User: What is the target, and where does the binder sit?

Reply: The target is an Activator of Hsp90 ATPase-like protein from Abyssicoccus albus. The site is a face of beta strands and an adjoining loop, mixing hydrophobic and charged side chains. Every structure and effect here is computed, and none has been confirmed by experiment.

User: The target sequence is: MTYEYPEIFEMDKKYYVVFKKTFDASPSKVFECITKQTSQWNEMIHFDQVKDGSNFTLQLDETNSSSLTLPILSVSNDELLKLEWPKGYVQFDLHSQSPISTMCSLTQVSETLSNRLIHDITNWHVALINIEQMLLDANHQYDNDDYKPLYDYYVKEMNAL

The starting 80-residue minibinder is: DDWNEEAFRTFPPELQRLLRLLRREARRAARRDGREFRRIRAAIREVFEQAAGRRLTDPEGAYLVHQALKKHGLPELSRQ

In silico complex, binder last:
């Protein structure tokens, strides 16, 4: 199994996790998958309205026993979605390469290196796999089969730091 | 991930020269002065913005600056 791994680095006392992925779809189609079909790529993030000054809900565990309401920090339709996140933020950047091709950069910035960050990285990788499948297959359903092998990889990667 | 020499060669010659200078100065500043190092990183980001013809978001800028400095063996100064 071949995965597309992120660049992980520290700069200015913050940790950056940067995924880059090209999707065979328009920026508007990709943005729609991200913001309106969220449950098909992530089970913890819930949007109502996606605009500057709105909030979203982040569930902090699988039991739904705790959640945060966090601001959507910036939105530019079909181009940018920036979300506040515990200890930092997460940002999607979409750039059209053609009418049917989009370069997506997905970045998490974190002030801390923690076990939560390892889970976050794993979840973002799984998210990108699901988004790609959503764009290729209209009947796609959320699939987290890749979580365990990716998590095991990131535990080793982050502990070797 | 190595420096992308092909992309670099598409920059206007003045930006290529400036970027080479800034990378060399970043190497020197990394040993001496964190404030100077941050200023040089900001200048490198501006070169990338000029080459792109647009503003970069902060994550985009951080990534490109990291890539530009990583290839020349600069230590990850805030790593650890």
């Amino acid at each position: 199994m071949t995965y597309e791994y992120p660049e992980i680095f520290e700069m200015d006392k913050k940790y950056y996790v940067v995924f880059k992925k090209t999707f065979d779809a328009s920026p508007s189609k990709v943005f729609e998958c991200i913001t309106k079909q969220t449950s098909q790529w992530n089970e913890m993030i819930h949007f109502d309205q996606v605009k500057d000054g709105s909030n979203f809900t982040l569930q902090l565990d699988e039991t739904n026993s705790s959640s945060l309401t966090l601001p959507i920090l910036s939105v530019s339709n079909d181009e940018l979605l920036k979300l506040e996140w515990p200890k930092g933020y997460v940002q999607f950047d979409l750039h059209s390469q053609s009418p049917i091709s989009t370069m997506c950069s997905l970045t998490q910035v974190s002030e801390t290196l923690s076990n939560r960050l390892i889970h976050d990285i794993t979840n973002w990788h799984v998210a990108l796999i699901n988004i790609e499948q959503m764009l290729l297959d209209a009947n796609h359903q959320y699939d987290n089969d890749d979580y365990k092998p990716l998590y095991d990889y990131y535990v080793k990667e982050m502990n070797a730091l | 991930d190595d420096w992308n020499e092909e992309a670099f060669r598409t920059f206007p010659p003045e930006l290529q020269r400036l970027l080479r200078l800034l990378r060399r100065e970043a190497r020197r500043a990394a040993r001496r002065d964190g404030r100077e190092f941050r200023r040089i990183r900001a200048a490198i980001r501006e070169v990338f913005e000029q080459a792109a013809g647009r503003r970069l978001t902060d994550p985009e800028g951080a990534y490109l600056v990291h890539q530009a400095l990583k290839k020349h063996g600069l230590p990850e100064l805030s790593r650890q």

Sort His66Asp/Lys70Ser by prediction: stronger binder, weaker binder, or no change.

Reply: A much weaker predicted binder. In the starting design, helix 4 lies across the strands, with His66 against the target's Phe9 and Glu7, and Lys70 in a salt bridge with Glu7. The mutant has no reliable pose. Removing a positive charge and adding a negative one beside Glu7 probably causes repulsion.

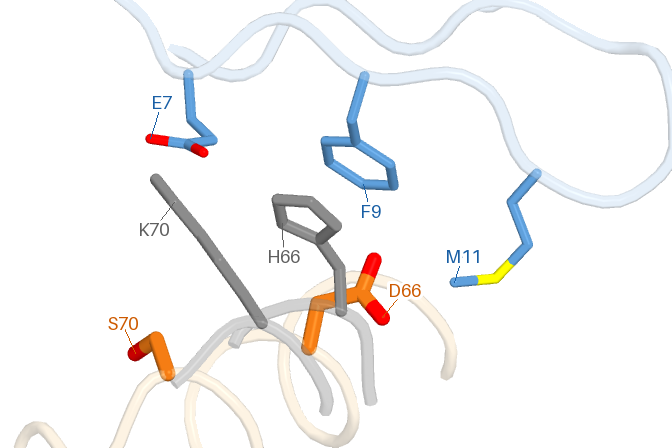
His66Asp/Lys70Ser laid onto the earlier pose near Glu7, Phe9 and Met11, with old side chains gray, new ones orange and target residues blue. The close-ups each come from a single predicted structure, whose polar contacts are dashed; the description keeps to bonds found in a majority of the models.

User: Evaluate the effect of Glu60Trp/Gln80Asn on affinity.

Reply: No discernible effect on predicted affinity. Glu60, in helix 4, hydrogen-bonds to the target's His95 but sits near the like-charged Asp93. Trp60 instead bonds to Asp93 and rests against Lys20 and Ser105, so gains and losses may cancel. Binder residue 80 makes no lasting contact either way.

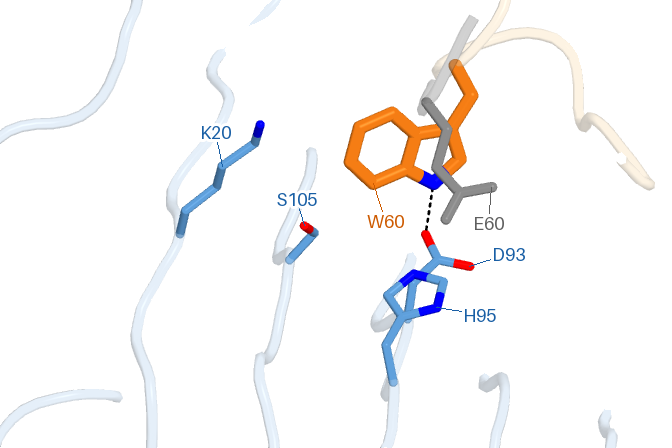
Glu60Trp with the target's Lys20, Asp93, His95 and Ser105.

User: Does Ala62Asn/Arg79Gln leave binding intact?

Reply: No, it impairs predicted binding. Ala62, in helix 4, nestles against the target's Phe9 and Tyr16. Asn62 trades Phe9 for Met11 and hydrogen-bonds to Tyr16, but a polar amide may be costly in this greasy patch. Gln79 also gives up Arg79's glancing contact with the target's Glu10, so either substitution could matter.

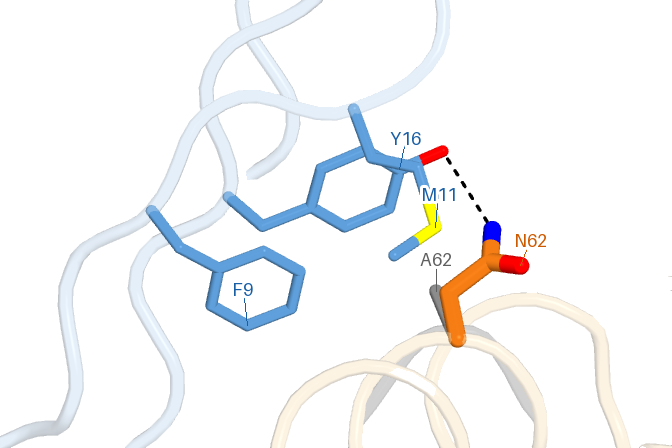
Ala62Asn with the target's Phe9, Met11 and Tyr16.

User: Categorise Ala7Val/His66Tyr: affinity-enhancing, affinity-reducing or affinity-neutral.

Reply: Affinity-neutral in the prediction. Binder position 7, in helix 1, stays off the interface. Tyr66 loses histidine's hydrogen bond to the target's Glu7 but still lies against Glu7 and Phe9, suggesting that another ring can serve here.

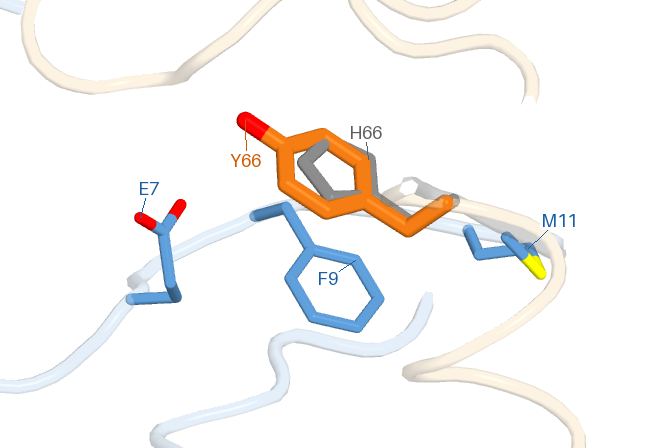
His66Tyr with the target's Glu7, Phe9 and Met11.

User: Say whether Leu21Arg/Ala62Met hurts or helps binding.

Reply: It is predicted to help greatly, and becomes the running best. Leu21, in helix 2, makes no steady contact, whereas Arg21 forms a salt bridge with the target's loop residue Asp12. The binder's Arg17 joins it, replacing Arg41, and Leu18 settles against the target's Met11. Met62 touches Met11 and Tyr16 rather than Phe9 and Tyr16. Anchoring helix 2 plausibly helps, though the two substitutions are not separated.

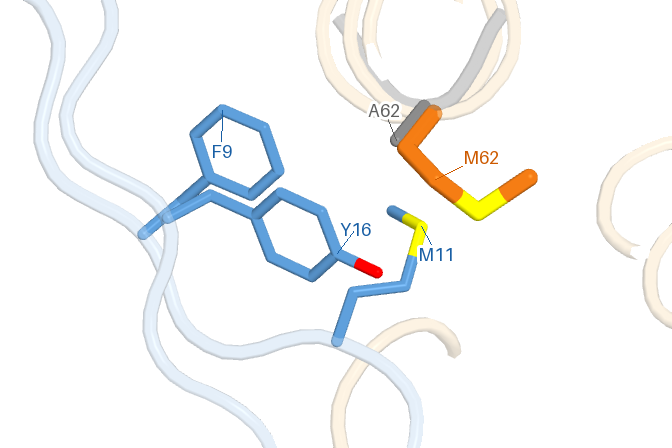
Ala62Met with the target's Phe9, Met11 and Tyr16.

User: Briefly: Arg21His/His66Leu and binding?

Reply: Predicted binding falls sharply. His21, shorter and mostly uncharged, loses the salt bridge to the target's Asp12. Leu66 keeps touching Glu7 and Phe9 and adds Met11, but cannot hydrogen-bond to Glu7. Both losses may contribute.

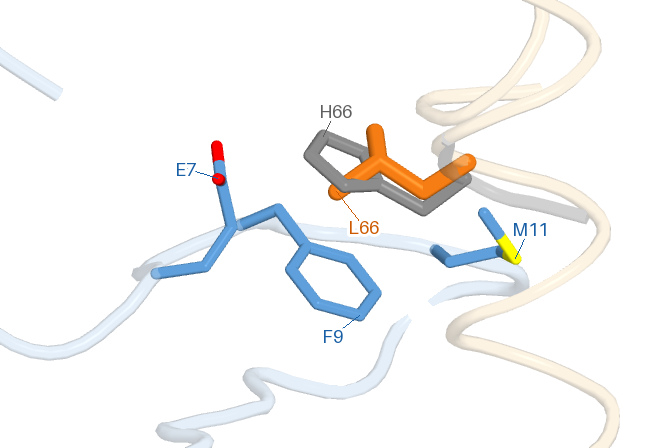
His66Leu with the target's Glu7, Phe9 and Met11.

User: Which bin for Arg21Gln/Glu60Gln: stronger, weaker or unchanged?

Reply: A weaker predicted binder. Neutral Gln21 lets go of the target's Asp12. Gln60 removes the like charge beside Asp93 but loses the His95 bond, and the binder's Thr57 stops bonding to Asp93. Any relief from repulsion seems too small to compensate.

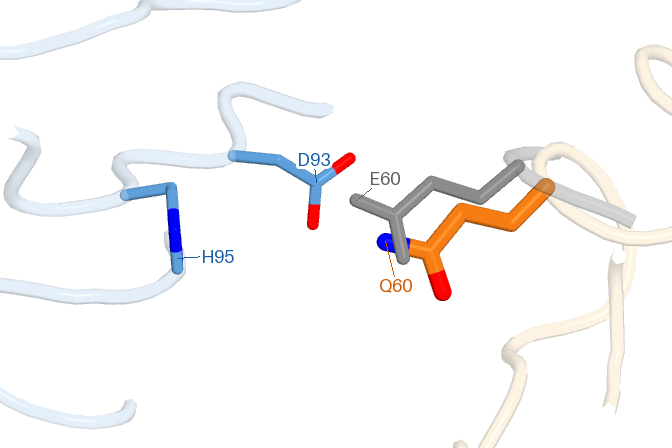
Glu60Gln with the target's Asp93 and His95.

User: How does Arg21Lys/Tyr63Phe affect affinity?

Reply: Predicted affinity is about the same. Lys21 preserves the salt bridge with the target's Asp12, and Phe63, in helix 4, covers Glu7, Val18 and Lys20 just as tyrosine does. The charge at 21 and the ring at 63 appear sufficient.

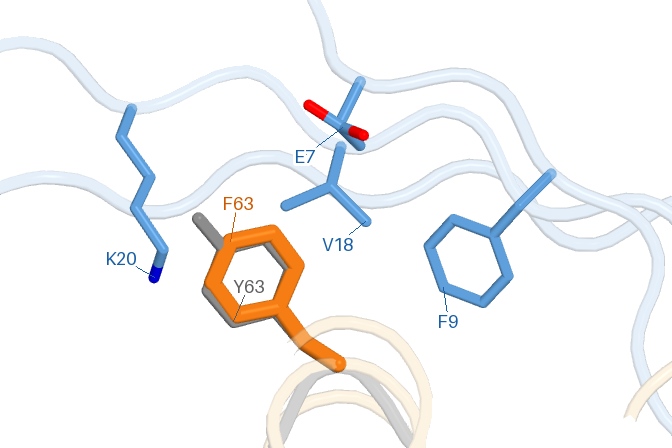
Tyr63Phe with the target's Glu7, Phe9, Val18 and Lys20.

User: Does binding survive Arg17Tyr/Ser78Leu?

Reply: Yes, predicted binding improves, making this the running best. Tyr17, in helix 2, exchanges a salt bridge with the target's Asp12 for a hydrogen bond and packing. In the binder's tail, Leu78 loses serine's contacts with Glu10 and Met11 but keeps a backbone bond to Asp12. Neighbouring Arg79 gains a salt bridge to Glu10 and its own backbone bond to Asp12. A better-seated tail may contribute to the gain.

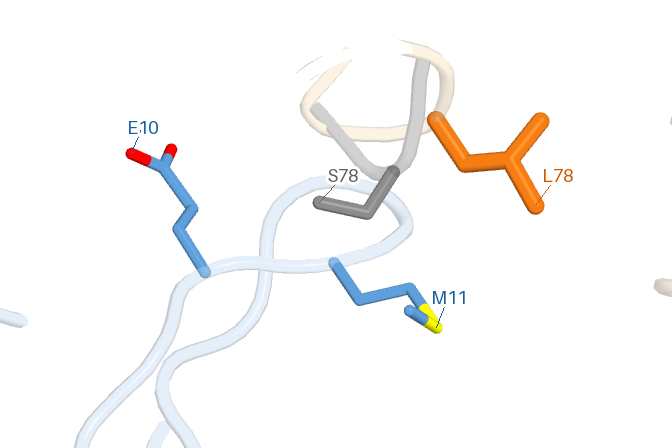
Ser78Leu with the target's Glu10 and Met11.

User: Is His66Tyr/Pro75Glu affinity-enhancing, affinity-reducing or neutral?

Reply: Strongly affinity-reducing, by prediction. Tyr66 keeps histidine's contacts with the target's Glu7 and Phe9, and loop position 75 stays clear of the target, so local contacts do not explain it. Elsewhere, the binder's Tyr17 and Arg79 lose hydrogen bonds to Asp12. Perhaps removing the rigid proline loosens the tail, or Tyr66 fits poorly beside Met62.

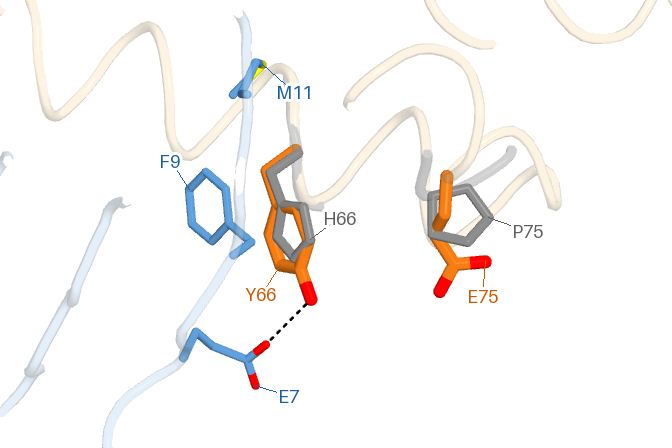
His66Tyr/Pro75Glu with the target's Glu7, Phe9 and Met11.

User: Does Glu60Lys/Gln67Trp hurt or help?

Reply: It hurts predicted binding badly. Lys60 might seem a natural partner for the target's Asp93, yet it touches it without forming a salt bridge and loses the His95 bond. Trp67, also in helix 4, gives up glutamine's light contact with Glu7. The binder's Tyr17 also leaves Asp12, hinting at a wider shift.

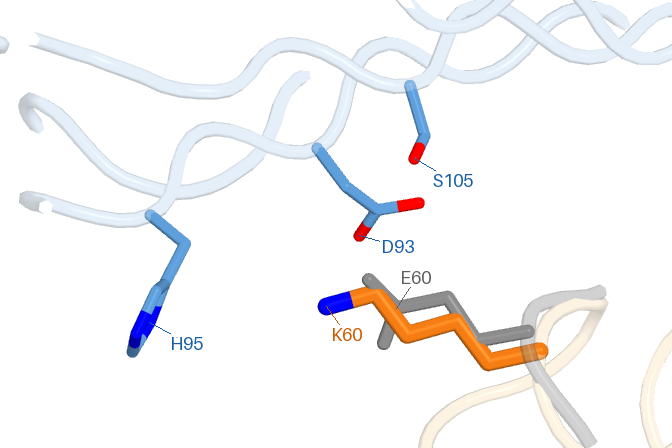
Glu60Lys with the target's Asp93, His95 and Ser105.

User: In short, Tyr17Met/Arg21Ile and binding?

Reply: Predicted binding is impaired. Both hydrophobic replacements only graze the target's Asp12, losing Tyr17's hydrogen bond and Arg21's salt bridge. The binder's Arg79 also loses its backbone bonds to that loop. The carboxylate probably needs polar partners.

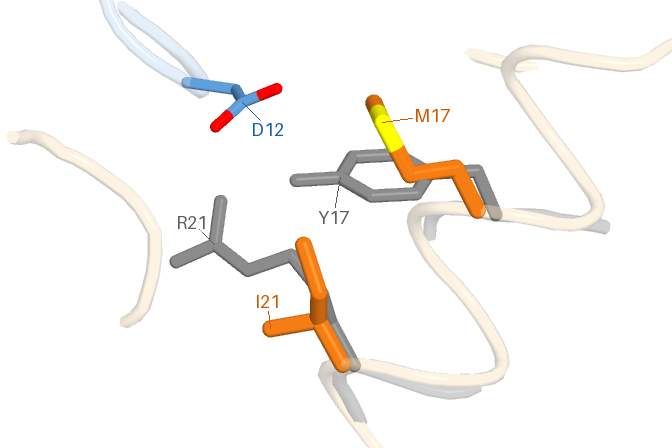
Tyr17Met/Arg21Ile with the target's Asp12.

User: Sort Glu60Val/Leu78Arg: stronger, weaker or no change.

Reply: A far weaker predicted binder, with no dependable pose to read contacts from. Valine cannot reproduce Glu60's bond to the target's His95 and is a poor helix former, while Arg78 might disturb the tail's backbone pairing with Asp12. Both explanations are conjecture.

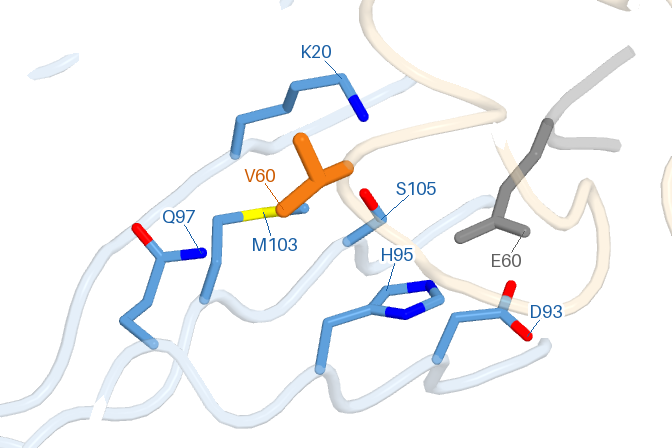
Glu60Val laid onto the earlier pose, near the target's Asp93, His95 and Ser105.

User: Evaluate Thr57Arg/Pro59Arg for affinity.

Reply: Predicted affinity decreases steeply. Thr57, in the loop before helix 4, hydrogen-bonds to the target's Gln91 and Asp93, while Pro59 rests on Gln91 and Thr107. Arg57 makes salt bridges to Glu79 and Asp93, and Arg59 bonds to Tyr89, but the Gln91 and Thr107 contacts vanish. Long, flexible side chains probably spoil a snug fit at the start of the helix.

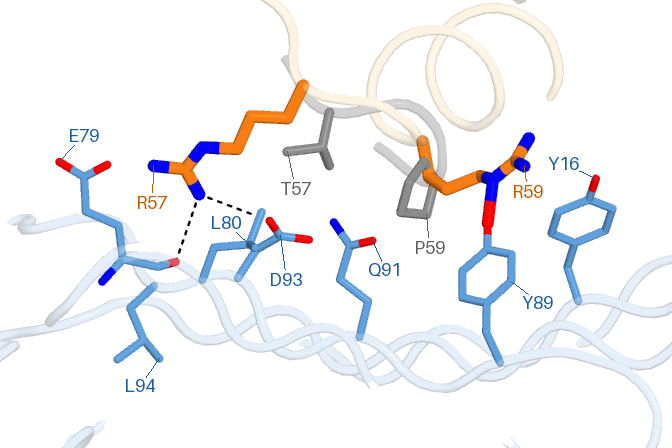
Thr57Arg/Pro59Arg with the target's Glu79, Tyr89, Gln91 and Asp93.

User: Does Met62Ala/His66Tyr leave binding intact?

Reply: Yes, and it improves predicted binding, becoming the running best. Ala62 keeps the target's Tyr16 but releases Met11, which Tyr66 now covers along with Glu7 and Phe9, though without histidine's hydrogen bond. The binder's Glu14 gains bonds to the target's Lys14 and Tyr16. Positions 62 and 66 are a helical turn apart, so shrinking one may make room for the other. That fits both earlier Tyr66 mutants, neutral with Ala62 and much worse with Met62, although each carries another substitution.

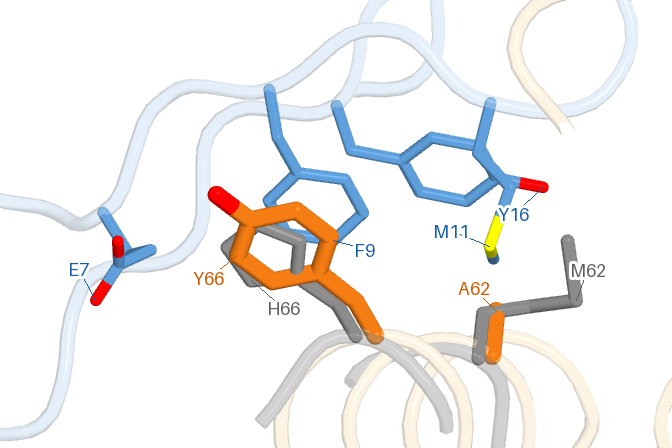
Met62Ala/His66Tyr with the target's Glu7, Phe9, Met11 and Tyr16.

User: Which design is best overall?

Reply: That last mutant, which carries Arg17Tyr/Leu21Arg/His66Tyr/Ser78Leu relative to the start. It has a confidently modelled interface and is predicted to bind far better than the starting design.

Its sequence is: DDWNEEAFRTFPPELQYLLRRLRREARRAARRDGREFRRIRAAIREVFEQAAGRRLTDPEGAYLVYQALKKHGLPELLRQ

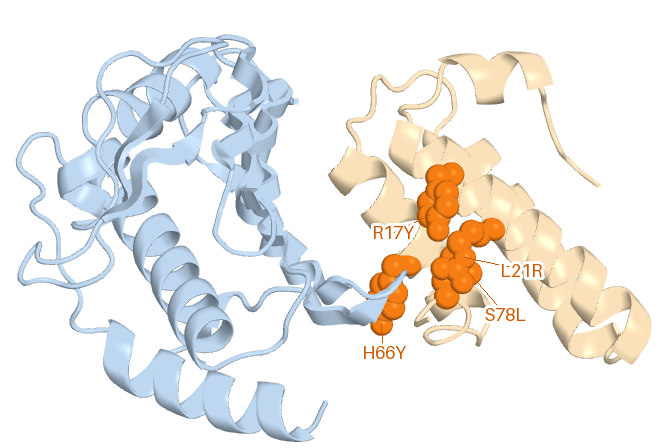
The final complex, with the target pale blue, the binder pale orange and side chains that differ from the start as orange spheres.

User: What does this target want from a binder?

Reply: Every mutant pairs two substitutions, so individual preferences are inferences. At the target's Asp12, the predictions favor a long positive side chain at binder position 21, arginine or lysine, supported by Tyr17. Beside it, Leu78 and Arg79 pair their backbone with the target's loop, and Arg79 forms a salt bridge to Glu10.

Over the target's Phe9, Met11 and Tyr16, they favor hydrophobic cover from the binder's Leu18, Val65 and Tyr66, with a small Ala62 beside the tyrosine. They also favor an aromatic ring at 63 over the target's Val18 and Lys20, Lys70 facing Glu7, and compact Thr57 and Pro59 against Gln91. Glu60 is worth keeping despite the nearby Asp93, with only tryptophan appearing in a mutant that holds level.

The predictions disfavor uncharged residues at 21, a negative charge facing Glu7, asparagine at 62 and arginines at 57 and 59. Replacing Pro75 also calls for caution, even though it does not touch the target.